Changing a minibinder against a Xanthocytophaga lipocalin-like protein

The target is a lipocalin-like domain-containing protein from Xanthocytophaga, or possibly one domain of it.

Target sequence: MKKNFYLFTLFVYVTFSSFKSDTTEQYLIRKWKFDAEATKKTIEKSFEAGSDPEADKFVKGMIDYFLNRLTGSTTEYQQGGILLTTLVDDQATKTIKGSWRIDKNTNELVLIENSTKKREERVKILSISNTRLELGIDGITKKGPLSIIYIATE

Starting binder: MEKFEPYANVTLEQLKLMIALTLYLYRRTGSFEGFDEEFIDKLEKLFDVLRGKEGEEAKKKIEKIDEKKNGKKLTSKDLKEILKIVEEVEDE

Here is the predicted structure of the unmutated complex.
């Protein structure tokens, strides 16, 4: 009787821990399309125009360039930590192979977007479901993290 | 400093946004407007300091510069001072 109780308690504990970790990765392991319209809205909500019209125009131009360069792109997270980023332009579709993992202590997504480069990036997973992914970059604004929005393609 | 001139004449918060967008693009596309790896390294260090990931003393000095601006844009002189503070942060 006592042995069965301890085994049940341990099983429940292990199951909770595994389920929590697996759930985030289960949602993440899919192909995501960059949502330029939603991302633009989140950036605009986080940044108010300053008092200098020339500076504000330059910053707006940079935001528009950023959104345009990522429009049509996809990011696919695969089992085994494989990351595929596909960029689309008028001339060709280019796919770049990288790697990913989740830091379970911080709930951060740790990325190397191009395996031939040694640039590690950490972004927060602000929210995730089977249809939507919101990534966050901390320390940018007083209003919270900078949000980048993706939608599931499947 | 010359490659940093386009980042002058914005507020500190705007500077952080522009660096974040630049790095996000560079990491995913492998290029950004002719920037080389050395400049990207400098941007990454500056970004980490500004966000408080590295060099807490440097961040405090930069915040004092920004407080004196009272919401106004950084001048080229301000940016040069910030870059000097960042370069004094111990490399790993």

All structures here are predicted, and every verdict on binding is computed from their interfaces rather than measured.

The first design makes the binder changes R28S, T29V, D41V and F47L, and predicted affinity decreases. The binder loses salt bridges from Arg28 to the target's Glu113 and Glu121 and from Asp41 to Arg119, along with Thr29's hydrogen bond to Arg69. Leu47 only grazes target Ile140. Any of these losses could contribute.

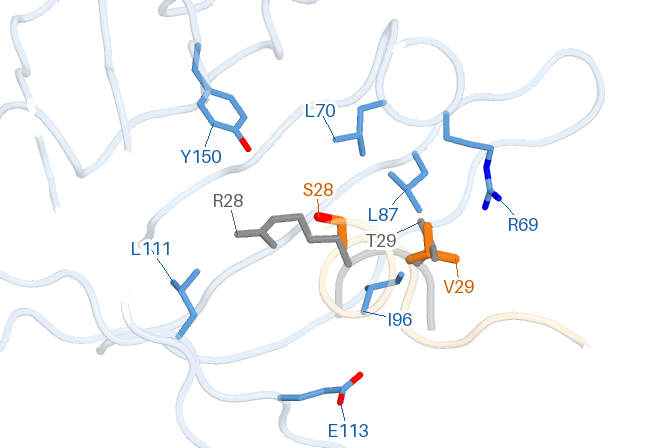
R28S and T29V near target Arg69, Leu87 and Glu113, with old side chains gray, new ones orange and target residues blue. The close-ups each come from a single predicted structure, whose polar contacts are dashed; the text goes by what most predictions agree on, which may be fewer bonds.

E37S, in the binder's third helix, leaves predicted affinity about the same. Serine replaces the salt bridges to target Lys117 and Arg119 with hydrogen bonds, so the charge seems dispensable. The starting binder remains the running best.

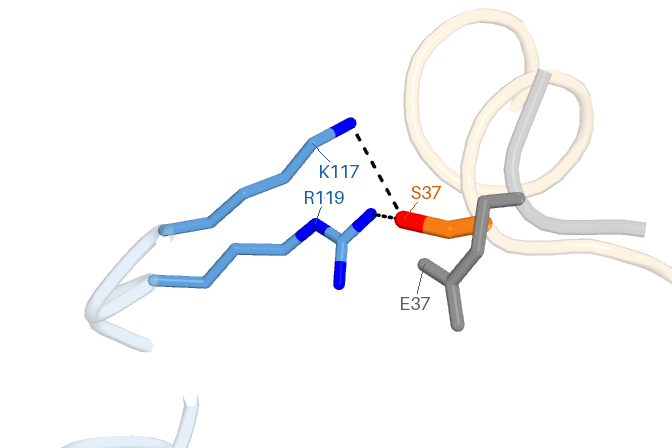
E37S beside target Lys117 and Arg119.

Together, E13Q, L17F, F32E and E44Q are computed to be neutral. Phe17 reaches more of the target's hydrophobic surface, adding Val59 and Ile140, while Glu32 trades contact with Met62 and Tyr65 for a salt bridge to Lys94. Gains and losses may cancel, and none of the changes is kept.

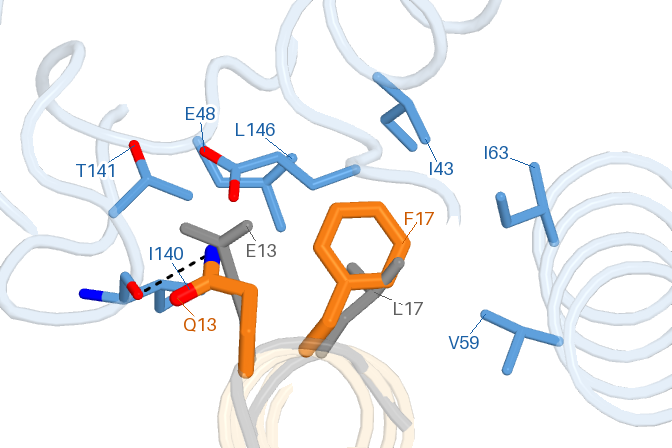
L17F and E13Q with target Ile43, Glu48, Val59 and Ile140.

With M18S, in the binder's second helix, predicted affinity increases. Methionine lay against target Phe58 and Val59, whereas serine touches Met62. Binder Val10 now meets Ala55, and Glu13 hydrogen-bonds to Thr141. A smaller side chain may let the binder settle more comfortably against the target helix. This becomes the running best.

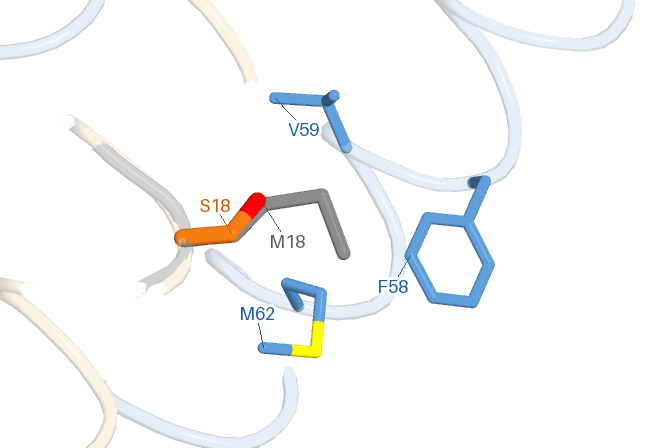
M18S facing target Phe58, Val59 and Met62.

The combination P6L, L25V, E33P and R51T is favored by the calculation. Leu6 rests on target Phe58, which proline only brushed, and binder Tyr7 and Ser18 join it. Val25 keeps Phe66 and Arg69 but gives up Tyr65 and Leu70, while Pro33 and Thr51 shed hydrogen bonds. Better coverage of Phe58 is a plausible reason, though no change is isolated. All four enter the running best.

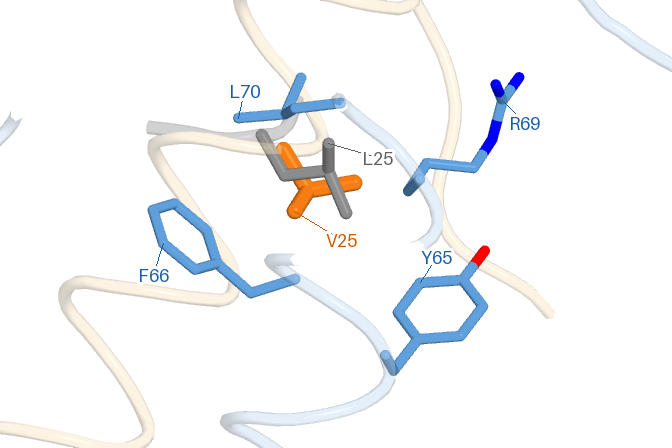
L25V among target Tyr65, Phe66, Arg69 and Leu70.

Predicted affinity holds steady with Y7F, S18D, F32Y and I40Y, which are not carried forward. Binder positions 7 and 18 lose contact with target Phe58, while Tyr40 gains contact with Arg119. Aspartate, still fairly small, appears tolerable at position 18 in this company.

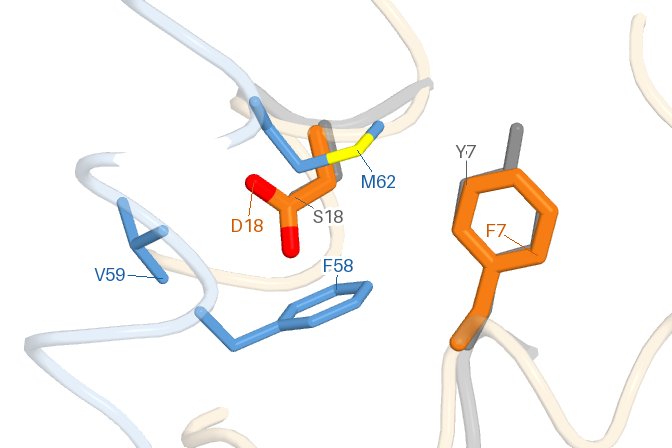
S18D and Y7F near target Phe58, Val59 and Met62.

L6Y, L17M, L21Q and F32R together are computed to be strongly unfavorable. Tyr6 makes no lasting contact, and Arg32 scarcely reaches target Tyr65. Gln21 puts a polar amide where leucine fitted among the target's Met62, Ile63 and Phe66. Burying that amide may be costly, even with its hydrogen bond to the Met62 backbone.

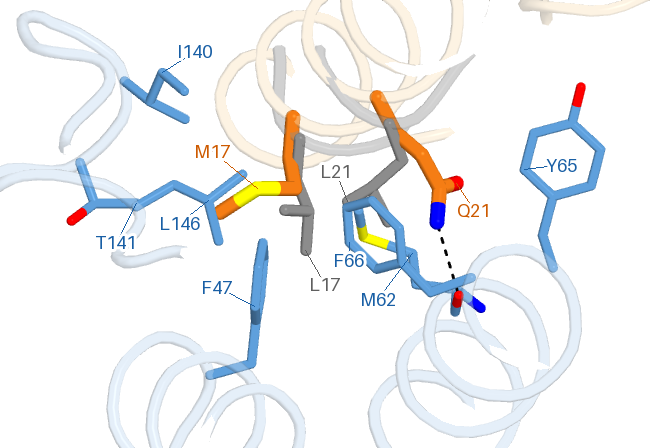
L17M and L21Q with target Phe47, Met62, Phe66 and Leu146.

V25T makes no appreciable difference to predicted affinity. Threonine, shaped much like valine, stays against target Arg69 but lets go of Phe66, suggesting that this particular contact matters little. Valine stays.

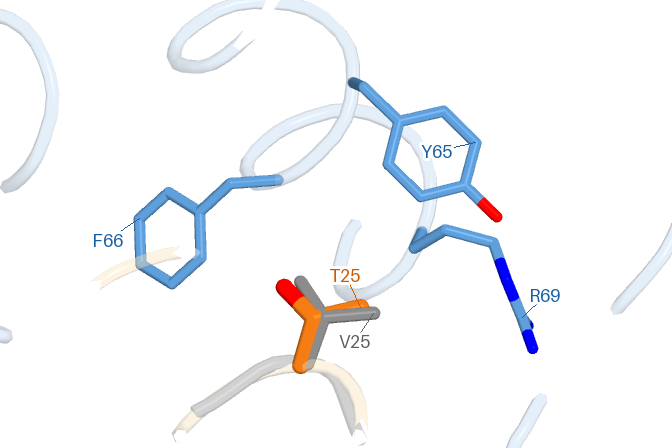
V25T next to target Tyr65, Phe66 and Arg69.

The calculation is likewise indifferent to K73P, in a binder loop. Proline still touches target Asp52 but cannot form lysine's salt bridge. A new backbone hydrogen bond from binder Gly71 to target Ser51 may compensate. The running best keeps lysine.

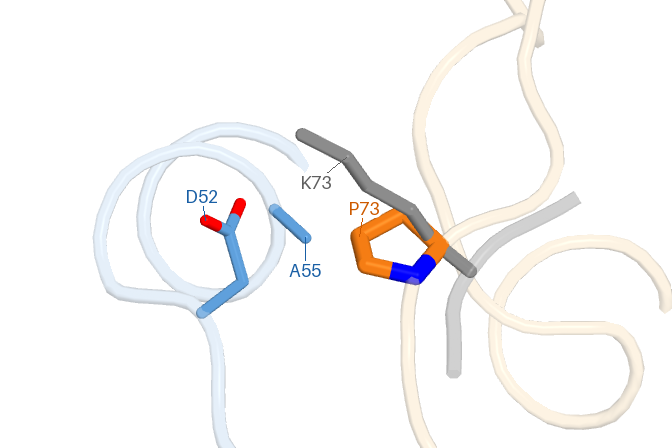
K73P near target Asp52 and Ala55.

With Y7W, K16R, A20D and F32Q, predicted affinity decreases sharply. Arg16 comes close to the like charge of target Lys142. Asp20 hydrogen-bonds to the target loop at Ile140 and Thr141, but brings a charge into a spot beside the hydrophobic Ile140 and Leu146. Either could hurt, as could binder Val10 losing Ala55 and Phe58.

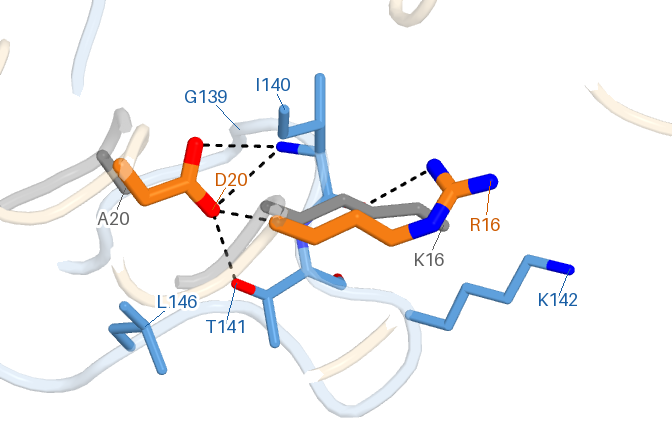
K16R and A20D along target Gly139, Ile140, Thr141 and Lys142.

L17W, R27T, F47Y and K53D are strongly disfavored by the calculation. Trp17 touches more of the target than leucine did, but binder Glu13 loses target Phe47 and its hydrogen bond to Thr141. Binder Tyr47 only skims Ile137 and Ile140. Tryptophan may be too bulky here, although the other changes cloud that reading.

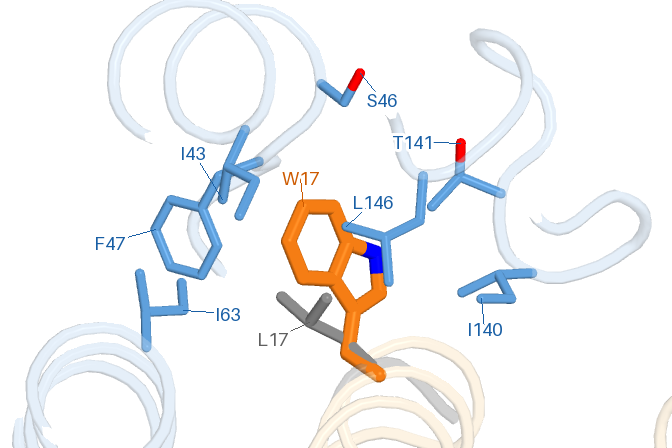
L17W among target Ile43, Phe47, Ile140 and Leu146.

Next come E13D, Q14I, S18W and Y24F, and predicted affinity decreases by a wide margin. The shorter Asp13 hardly reaches target Phe47 and Thr141. Ile14 cannot hydrogen-bond to Asp56, and Phe24 lacks the hydroxyl that bonded to Tyr150. Trp18 also adds bulk against Met62 and Phe66, so there are several possible causes.

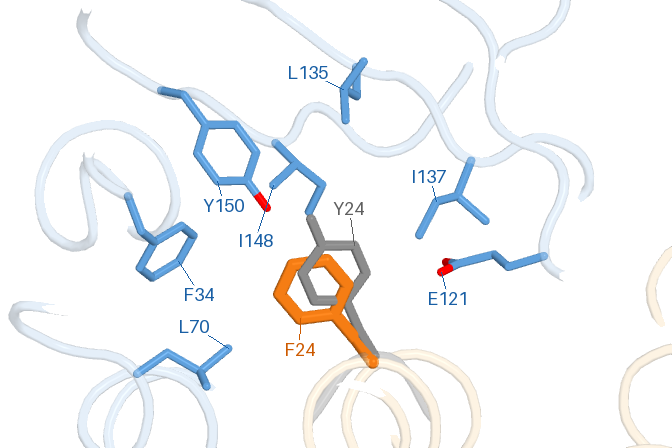
Y24F with target Leu70, Ile148 and Tyr150.

The set T22I, F47L, K59W and E67K is computed to be unfavorable. Binder positions 59 and 67 have no stable target contact before or after, and Ile22 gains a closer one with Met62. Leu47 again falls short of the target's Ile137 and Ile140, hinting that phenylalanine's reach is useful.

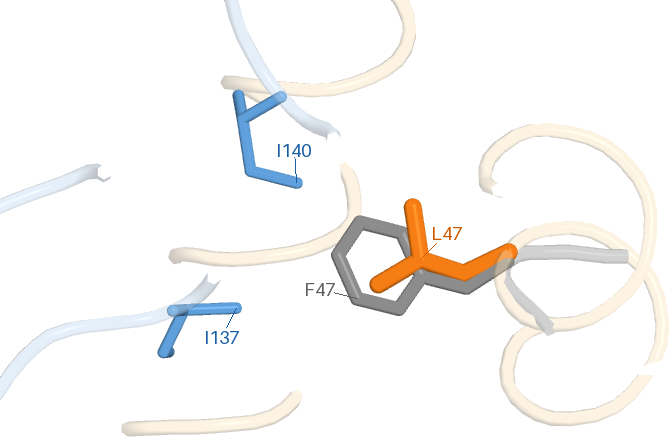
F47L opposite target Ile137 and Ile140.

Predicted affinity also decreases with L6N, E13N, I40F and D41E. The polar Asn6 largely withdraws from target Phe58, and Asn13 leaves Phe47 and Thr141 for Glu48. Glu41 keeps the salt bridge to Arg119 but not to Lys117. Weaker coverage of the two target phenylalanines may be responsible.

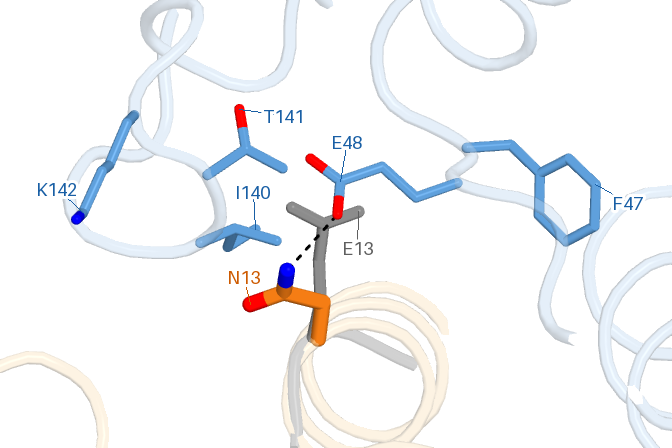
E13N near target Phe47, Glu48 and Thr141.

S18F on its own is computed to be strongly unfavorable. The ring contacts target Val59, Met62 and Phe66, but binder Leu6 and Tyr7 lose Phe58, and Val10 loses Ala55. Bulk here probably pries that end of the binder away, which fits the results with methionine and tryptophan and the tolerance of aspartate.

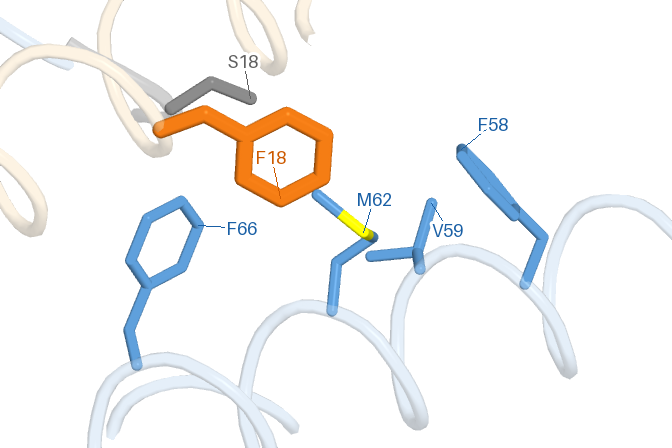
S18F against target Phe58, Val59, Met62 and Phe66.

E37L has little effect on predicted affinity and is not kept. Leucine gives up contact with target Lys117 and the backbone hydrogen bond to Arg119. As with serine earlier, the result suggests that binder position 37 contributes little.

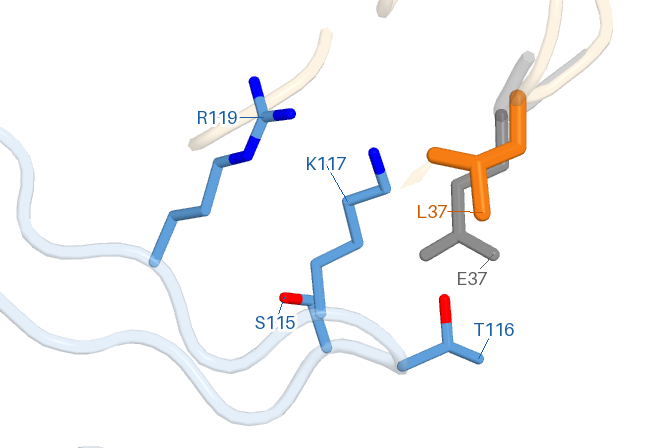
E37L near target Thr116, Lys117 and Arg119.

Combining Y24M, V25I, T51Y and K53D makes predicted affinity decrease steeply. Met24 retains target Phe66 and gains Ile137, but loses Leu70, Ile148 and the hydrogen bond to Tyr150. Ile25 trades Arg69 for Tyr65, and Tyr51 shifts from Gly139 to Ile140. Losing Tyr24 is a likely contributor, though it is not tested alone.

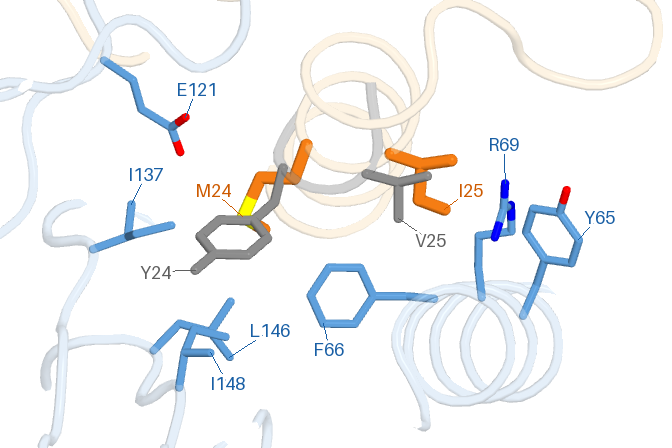
Y24M and V25I with target Tyr65, Phe66, Ile137 and Ile148.

Q14R, L21M, Y24L and R28N are disfavored by the calculation. Arg14 forms a salt bridge with target Asp56, and Met21 preserves leucine's contacts. However, Leu24 loses Leu70, Ile148 and Tyr150, and Asn28 drops the salt bridge to Glu121. These losses may outweigh the gain.

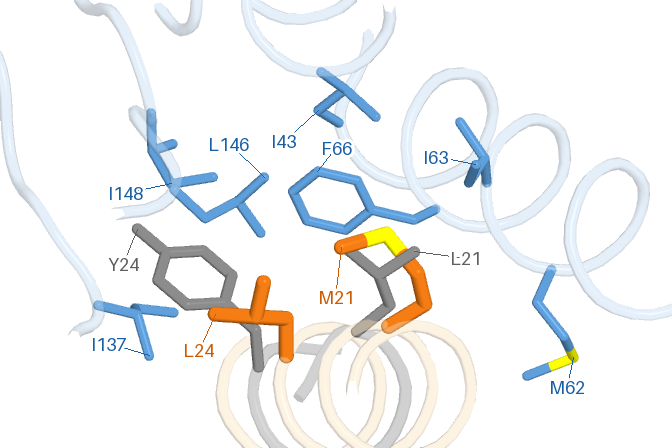
Y24L and L21M among target Met62, Ile63, Phe66 and Ile148.

The overall best is the fifth design, carrying M18S together with P6L, L25V, E33P and R51T. Its interface is predicted with confidence, and its computed affinity exceeds that of the starting binder.

Final binder: MEKFELYANVTLEQLKLSIALTLYVYRRTGSFPGFDEEFIDKLEKLFDVLTGKEGEEAKKKIEKIDEKKNGKKLTSKDLKEILKIVEEVEDE

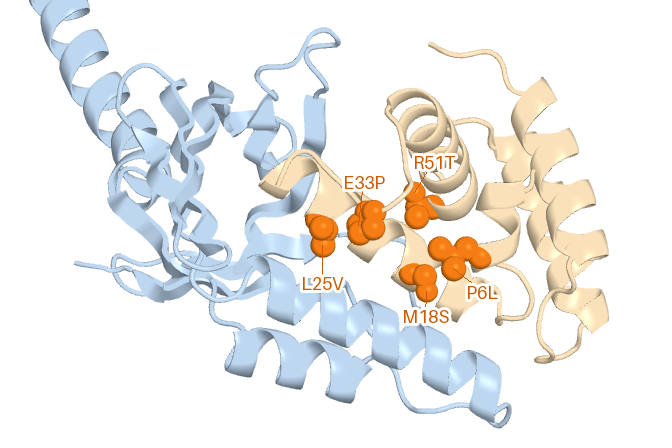
The final complex, with the target pale blue, the binder pale orange and side chains that differ from the start as orange spheres.

Against this target, the predictions favor a binder whose second helix lays hydrophobic side chains along the target's nonpolar surface. Leu17 meets target Phe47 and Leu146, and Leu21 sits among Met62, Ile63 and Phe66. Tyr24 combines a ring against Phe66, Leu70 and Ile148 with a hydrogen bond to Tyr150, and every design replacing it is disfavored. The clearest preference is for a small side chain at binder position 18, which seems to let Leu6, Tyr7 and Val10 cover target Phe58.

Around that core, the favored design keeps binder Phe47 against target Ile137 and Ile140, Glu13 bonded to Thr141, Arg28 paired with Glu121, and Asp41 with Lys117 and Arg119. Binder positions 25, 37 and 73 accept single changes with little computed effect.

Above all, the predictions argue against a large ring at binder position 18. More tentatively, since these changes come only in groups, they disfavor tryptophan at 17, a charge at 20, a polar side chain at 21, and replacing Leu6, Tyr24 or Phe47.